# Side-chain changes in a minibinder against a Peniophora YCII-related protein

An arginine stands on a helix of the target, beside exposed leucines and near a lysine-rich loop. The target is a YCII-related domain-containing protein from an unclassified Peniophora, possibly one domain of it, and the binder is a 65-residue helical minibinder. All structures and shifts in binding come from computation, with none measured.

Target: MSAGAANLTSATTPSVKHKFVVWAPDQVDALTRRLSVREAHLKGAGQLKEKGILLYGGATLTPESIAAIQPSEKKMTGSMLLYEAESIDVIREIIEKDVYYVNNVWDTGKIVIAPFVGAMPWPAN

Starting binder: SPSAWNREELLIAAGQLARELERDGDEESARVARRIVEELEATGDIERAEEALDALVADAMRRAS

A model of the two together, with the target as the first chain:
Amino acid sequence: MSAGAANLTSATTPSVKHKFVVWAPDQVDALTRRLSVREAHLKGAGQLKEKGILLYGGATLTPESIAAIQPSEKKMTGSMLLYEAESIDVIREIIEKDVYYVNNVWDTGKIVIAPFVGAMPWPAN
Amino acid sequence: SPSAWNREELLIAAGQLARELERDGDEESARVARRIVEELEATGDIERAEEALDALVADAMRRAS
Repeated sequence: MSAGAANLTSATTPSVKHKFVVWAPDQVDALTRRLSVREAHLKGAGQLKEKGILLYGGATLTPESIAAIQPSEKKMTGSMLLYEAESIDVIREIIEKDVYYVNNVWDTGKIVIAPFVGAMPWPAN
Repeated sequence: SPSAWNREELLIAAGQLARELERDGDEESARVARRIVEELEATGDIERAEEALDALVADAMRRAS
């Protein structure tokens, strides 16, 4: 005879982590501000990656960029990030403290943060 | 900084900055940005490109303020 009530508390412990996808479009004409704080942003991202919180990240591009022959002809439109953390509130705090958020590189009213479940194994490079 | 995974991003950023500076009439700065692209493509020296880009951006922001 086992007590079923004990199972609930262990499922809510801090060791349980969830994945979150973030899509953060840039503000219009954000490039100079993005570049001015880029090093600080990457340093913060590197620290989160080392802690296992940031799993993947990169810049989104215009659709026209796919036809470009040279990378230098492409155009950035924002960021996409994949995180793993205990709660969405942790992700919101991370995002709201990001130098891209604080310096209006991202269009903060358009940022999407959503819990994520994978349908297939994470792709290899 | 994780320089290796940033190379394509730097090429995109410097090229885009060159076009925006040209659009805004700052041809001297646009020429510098285009040179950053050319040198990064030729040498692969990410750190040098980052330093040059940071300097160019700082100058552009000072003029805009």

Each variant is built on, and compared with, the incumbent, the best design so far. Changes are always in the binder.

## N6H, I12L and V37P

N6H, I12L and V37P rank far lower than the start, which remains the incumbent. I12 in helix 1 rests against the target's L61, P71 and K74 to M76, whereas leucine keeps only L61 and K74. H6 merely grazes target R38, and P37 loses target S72; proline may also distort helix 2.

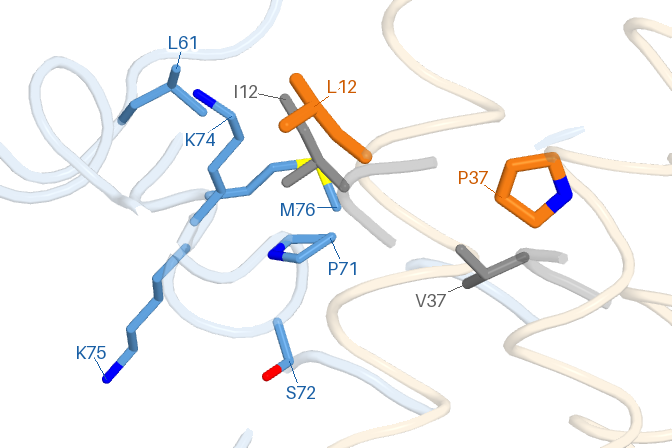
I12L and V37P near target L61, P71, S72 and K74 to M76, with old side chains gray, new ones orange and target residues blue. Only one of the repeated predictions is pictured each time, with dashes for its possible hydrogen bonds; a bond that most other predictions lack is treated as absent in the text.

## E9D and I12T

E9D with I12T is predicted to weaken binding and is discarded. The shorter D9 keeps the salt bridge to target R38 but no longer reaches M76. T12 hydrogen-bonds to the backbone of target P71 yet loses L61 and K75, perhaps a poor trade for nonpolar packing.

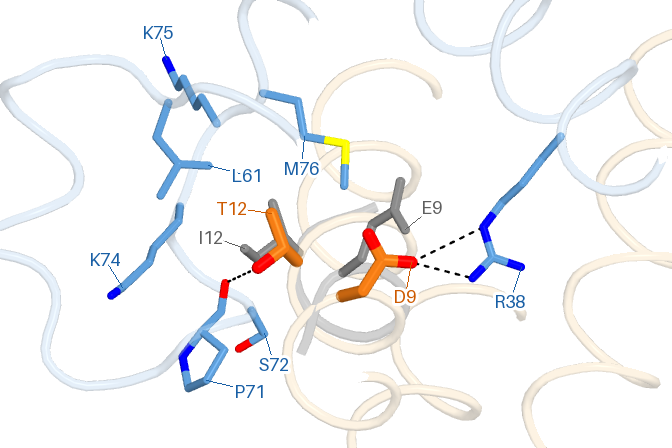
I12T and E9D with target R38, L61, P71 and M76.

## Q16R, R19A and M61R

The variant carrying Q16R, R19A and M61R is inferior by the score. In helix 1, Q16 and R19 hydrogen-bond to the target loop's backbone, at M76 and at S72 and K74 respectively. These bonds vanish, and R16 brings positive charge near target K75. In helix 3, R61 still meets target T32.

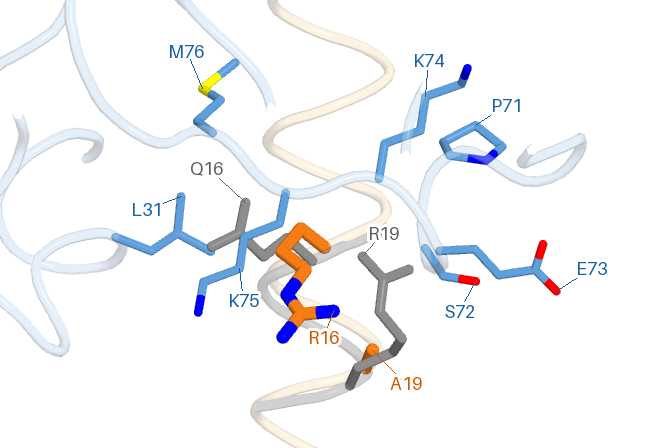
Q16R and R19A with target L31 and P71 to M76.

## I12V, E50Q and L53A

Together, I12V, E50Q and L53A rank lower. V12 falls short of target L61. In helix 3, Q50 reduces a salt bridge with target R38 to a hydrogen bond, and A53 leaves L35. Any of these losses could contribute.

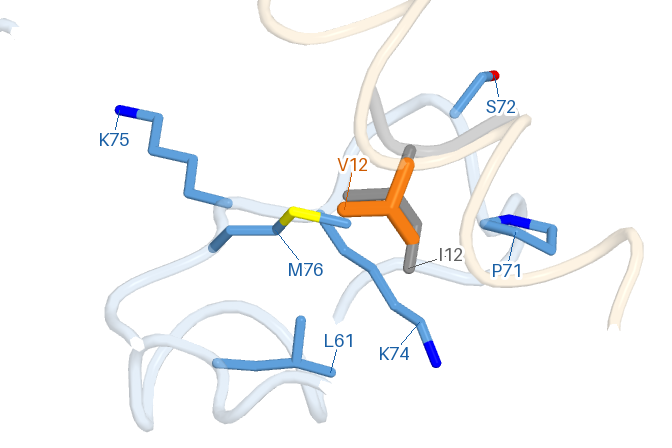
I12V with target L61, P71 and M76.

## E9D, I12Y and Q16P

With E9D, I12Y and Q16P, the binder is far less likely to bind, by the model. Y12 retains only target L61 and K74, and D9 again loses M76. P16 gives up the hydrogen bond to the target backbone and probably strains helix 1.

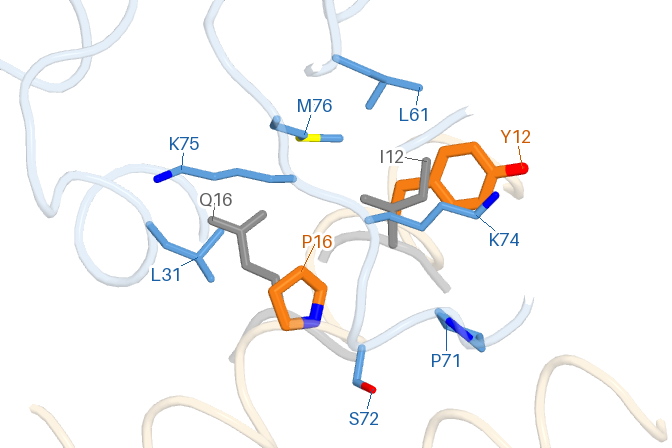
I12Y and Q16P with target L31, L61 and M76.

## E8D, I12V and L17V

E8D, I12V and L17V rank far below the incumbent. Each shortens a side chain in helix 1. Here V12 keeps the isoleucine's partners, so suspicion falls more on D8, which loses the salt bridge to target K74, and V17, which loses target L35.

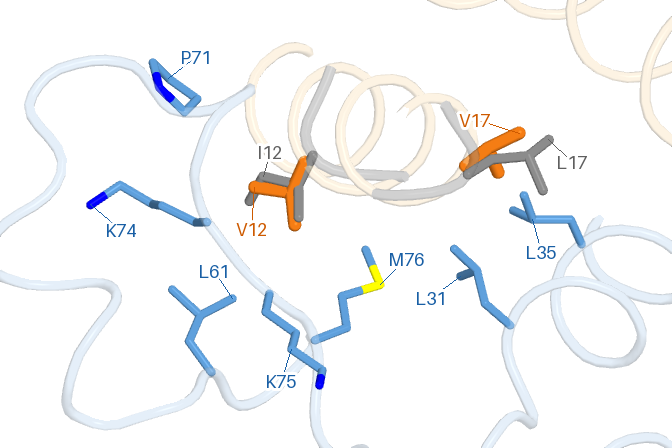
I12V and L17V with target L31, L35, L61 and M76.

## N6E and A60V

N6E with A60V is predicted to strengthen binding, and this variant becomes the incumbent. E6, early in helix 1, only brushes target R38, while V60 in helix 3 gains a faint contact with T32. Attraction between glutamate and arginine may help, but the contacts do not explain the gain.

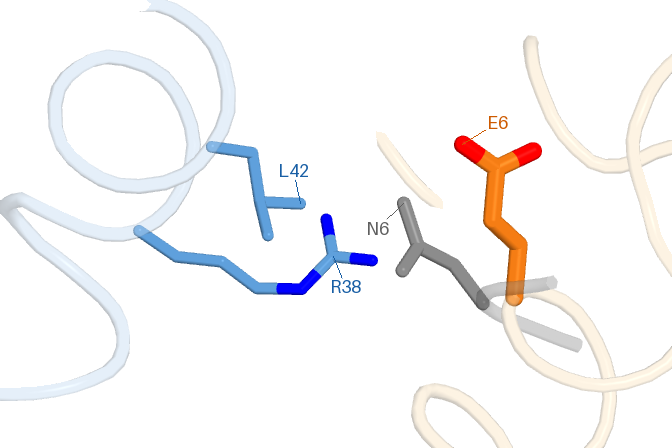
N6E with target R38 and L42.

## L10R and R19L

L10R and R19L leave the rank about level and are not kept. R10 still lies against target R38 despite their like charges, and L19 gives up the hydrogen bond to the backbone of target S72. That bond appears dispensable in this pairing.

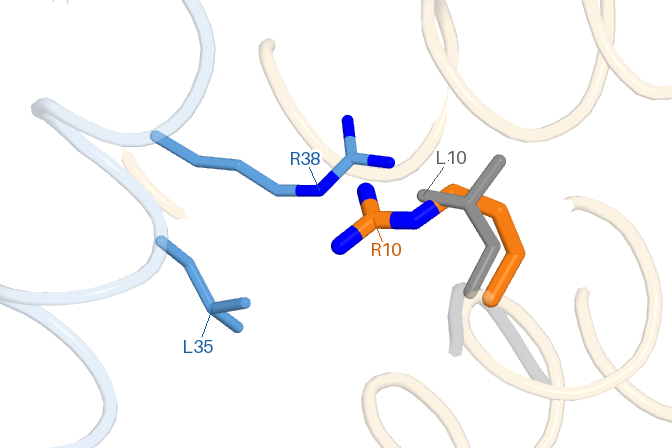
L10R with target L35 and R38.

## G15S, L17K and E20R

The helix 1 changes G15S, L17K and E20R are far inferior by the score. The model cannot place this variant reliably, so its contacts are unknown. Previously, G15 skimmed target S72, E20 touched L31, and L17 covered L31 and L35. A charged lysine plausibly suits those leucines poorly.

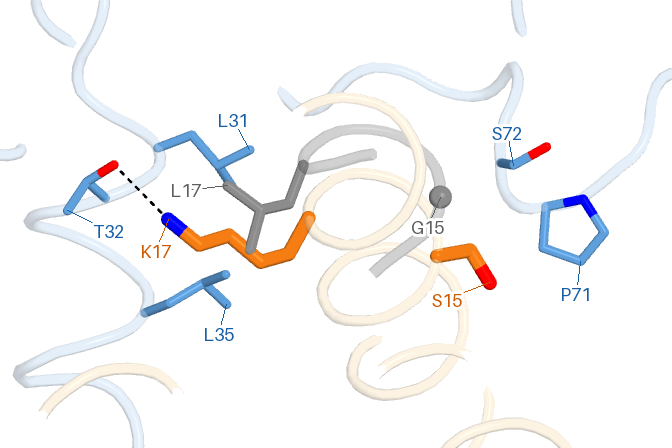
L17K and G15S with target L31, L35 and S72.

## A13R and E20Q

A13R with E20Q makes little predicted difference to binding, and the incumbent stands. R13 keeps the alanine's contact with target L35 and reaches R38, where added packing may offset charge repulsion. Q20 loosens its hold on target L31.

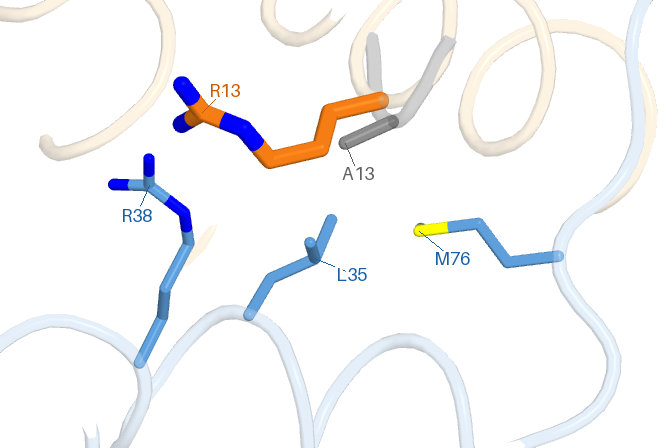
A13R with target L35, R38 and M76.

## I12L, Q16L and R19M

I12L, Q16L and R19M make binding far less likely, by the model, and no dependable pose emerges. Leucine and methionine side chains cannot supply the hydrogen bonds that Q16 and R19 make to the target loop, and L12 reshapes the packing beside target L61. Their separate effects are unresolved.

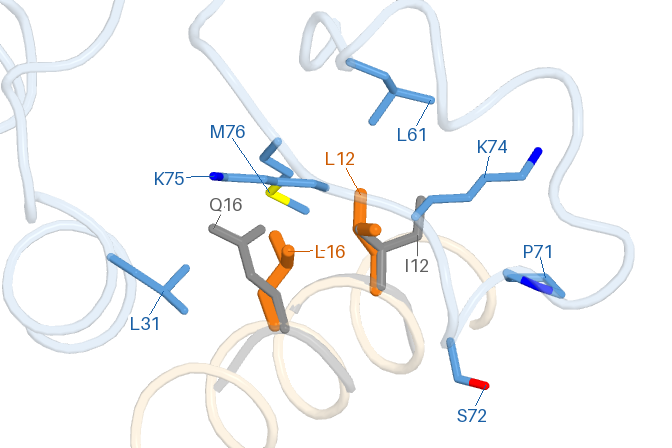
Q16L and I12L laid onto the earlier design's pose, with target L31, L61 and M76.

## R19E and V57L

R19E and V57L rank far lower. E19 trades the hydrogen bond with target S72 for a salt bridge to K75. In helix 3, L57 keeps target L35 but shifts from S36 to T32, and binder I12 loses target M76. A new salt bridge is no guarantee of a higher rank.

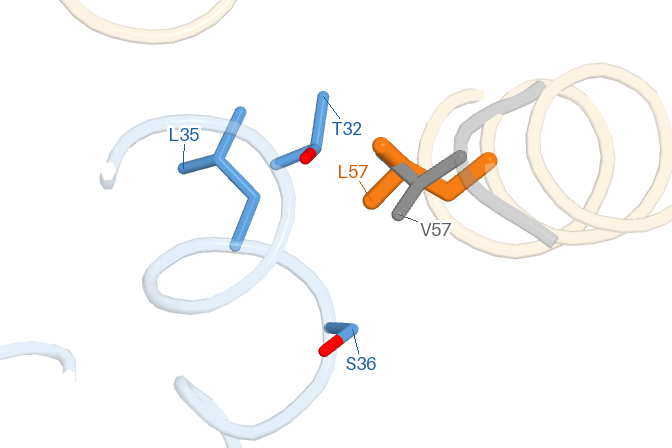
V57L with target T32, L35 and S36.

## A13S, E27H and E39D

The combination of A13S, E27H and E39D is superior by the score and is carried forward. S13 touches target L35 as alanine did, and binder E9 shifts its packing from target M76 to R38. Binder positions 27 and 39, in helix 2, have no lasting target contact before or after. The source of the gain is unclear.

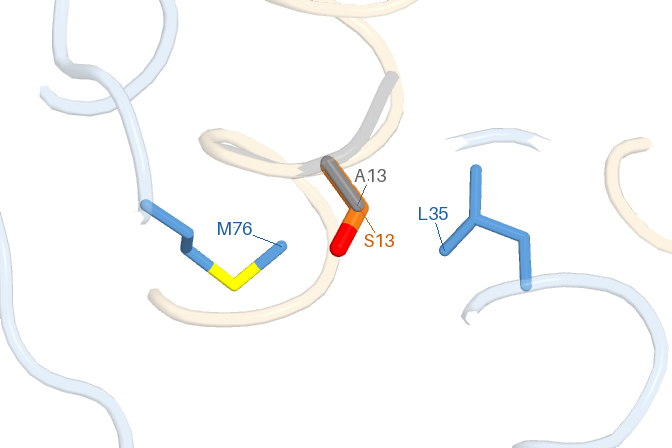
A13S with target L35 and M76.

## I12F and E41D

I12F with E41D ranks about the same and is not adopted. F12 keeps target L61, K74 and M76 and exchanges P71 for A59, so an aromatic ring apparently can fit here. D41 in helix 2 stays marginal, just grazing target Q70.

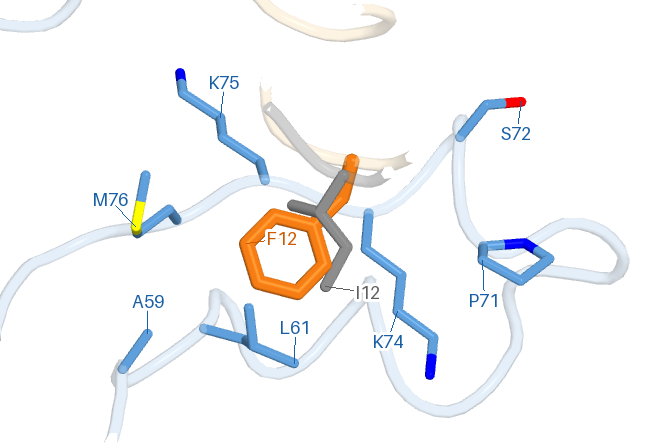
I12F with target A59, L61, P71, K74 and M76.

## R23I and M61N

R23I and M61N are predicted to weaken binding. I23 drops the arginine's light contact with target D29. N61 replaces packing against target T32 and S36 with a hydrogen bond to S36. Elsewhere, binder E8 and L11 lose target P71, and E8 its salt bridge to K74, suggesting a shifted fit.

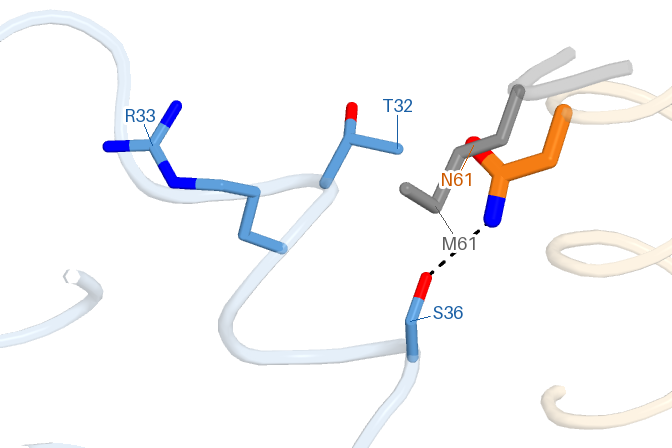
M61N with target T32, R33 and S36.

## L10F, L11E and D54L

The variant with L10F, L11E and D54L ranks lower. F10 stays against target R38, and L54 in helix 3 removes a like charge near target E39 while meeting S36. E11, however, loses most of the leucine's contact with target P71, a nonpolar ring likely to prefer a nonpolar neighbour.

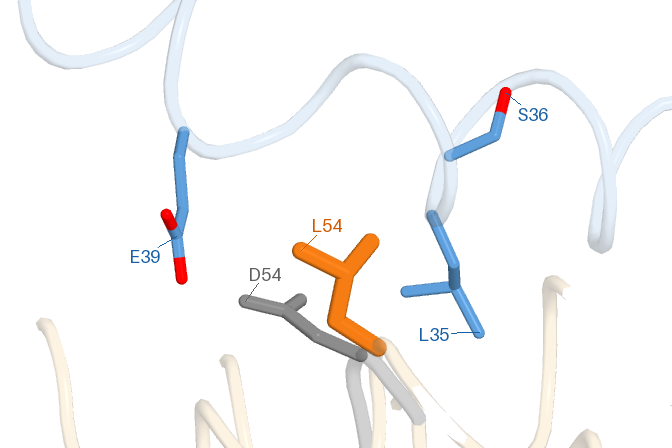
D54L with target L35, S36 and E39.

## L17A and L53W

L17A with L53W is far inferior by the score. A17 scarcely reaches target L31 and L35, both of which leucine covered. W53 keeps target L35 and adds R38, but either fails to compensate or brings unwelcome bulk of its own.

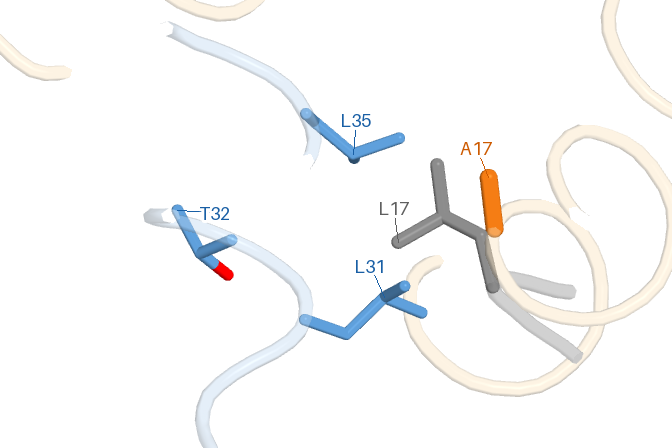
L17A with target L31, T32 and L35.

## W5D, S13V and E51R

W5D, S13V and E51R rank higher and are retained. Where serine met only target L35, V13 nestles among L31, L35 and M76, although binder L17 loses L35. D5 abandons the tryptophan's contact with target L42, and position 51 stays off the interface. The broader nonpolar packing at 13 is a plausible cause, though not isolated.

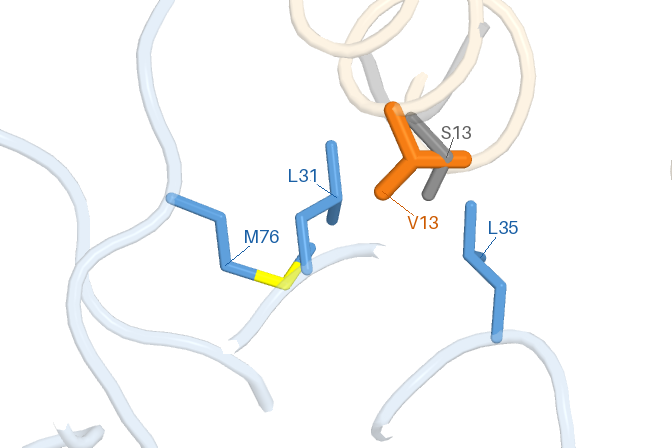
S13V with target L31, L35 and M76.

## What the target asks of a binder

The best design is this last variant, which ranks far above the start and has a confidently predicted interface. It carries W5D, N6E, A13V, E27H, E39D, E51R and A60V.

Final binder: SPSADEREELLIVAGQLARELERDGDHESARVARRIVEDLEATGDIERAERALDALVADVMRRAS

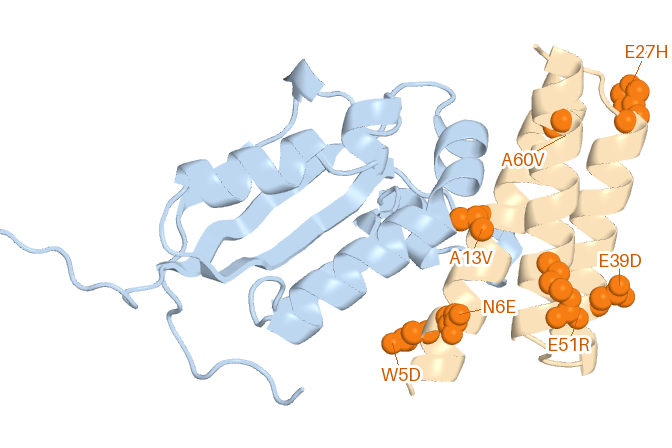
The final complex, with the target pale blue, the binder pale orange and side chains that differ from the start as orange spheres.

The predictions favor a nonpolar centre on helix 1: isoleucine at 12 against target L61 and P71, with phenylalanine apparently tolerated; valine at 13 among target L31, L35 and M76; and leucine at 17 on target L31. Binder L11 covers target P71, while L53, V57 and M61 extend the packing along target T32, L35 and S36.

Around this centre, the favored design keeps Q16 bonded to the backbone of target M76, and glutamates pairing with target K74 (binder E8) and R38 (binder E9 and E50). Binder R19 also bonds to the target loop, though it seems less essential.

Since every variant combines changes, the cautions are inferences. The predictions argue against replacing Q16 or L17, putting smaller or polar side chains or leucine at 12, shortening the glutamates at 8 and 9, and placing proline within the binder's helices.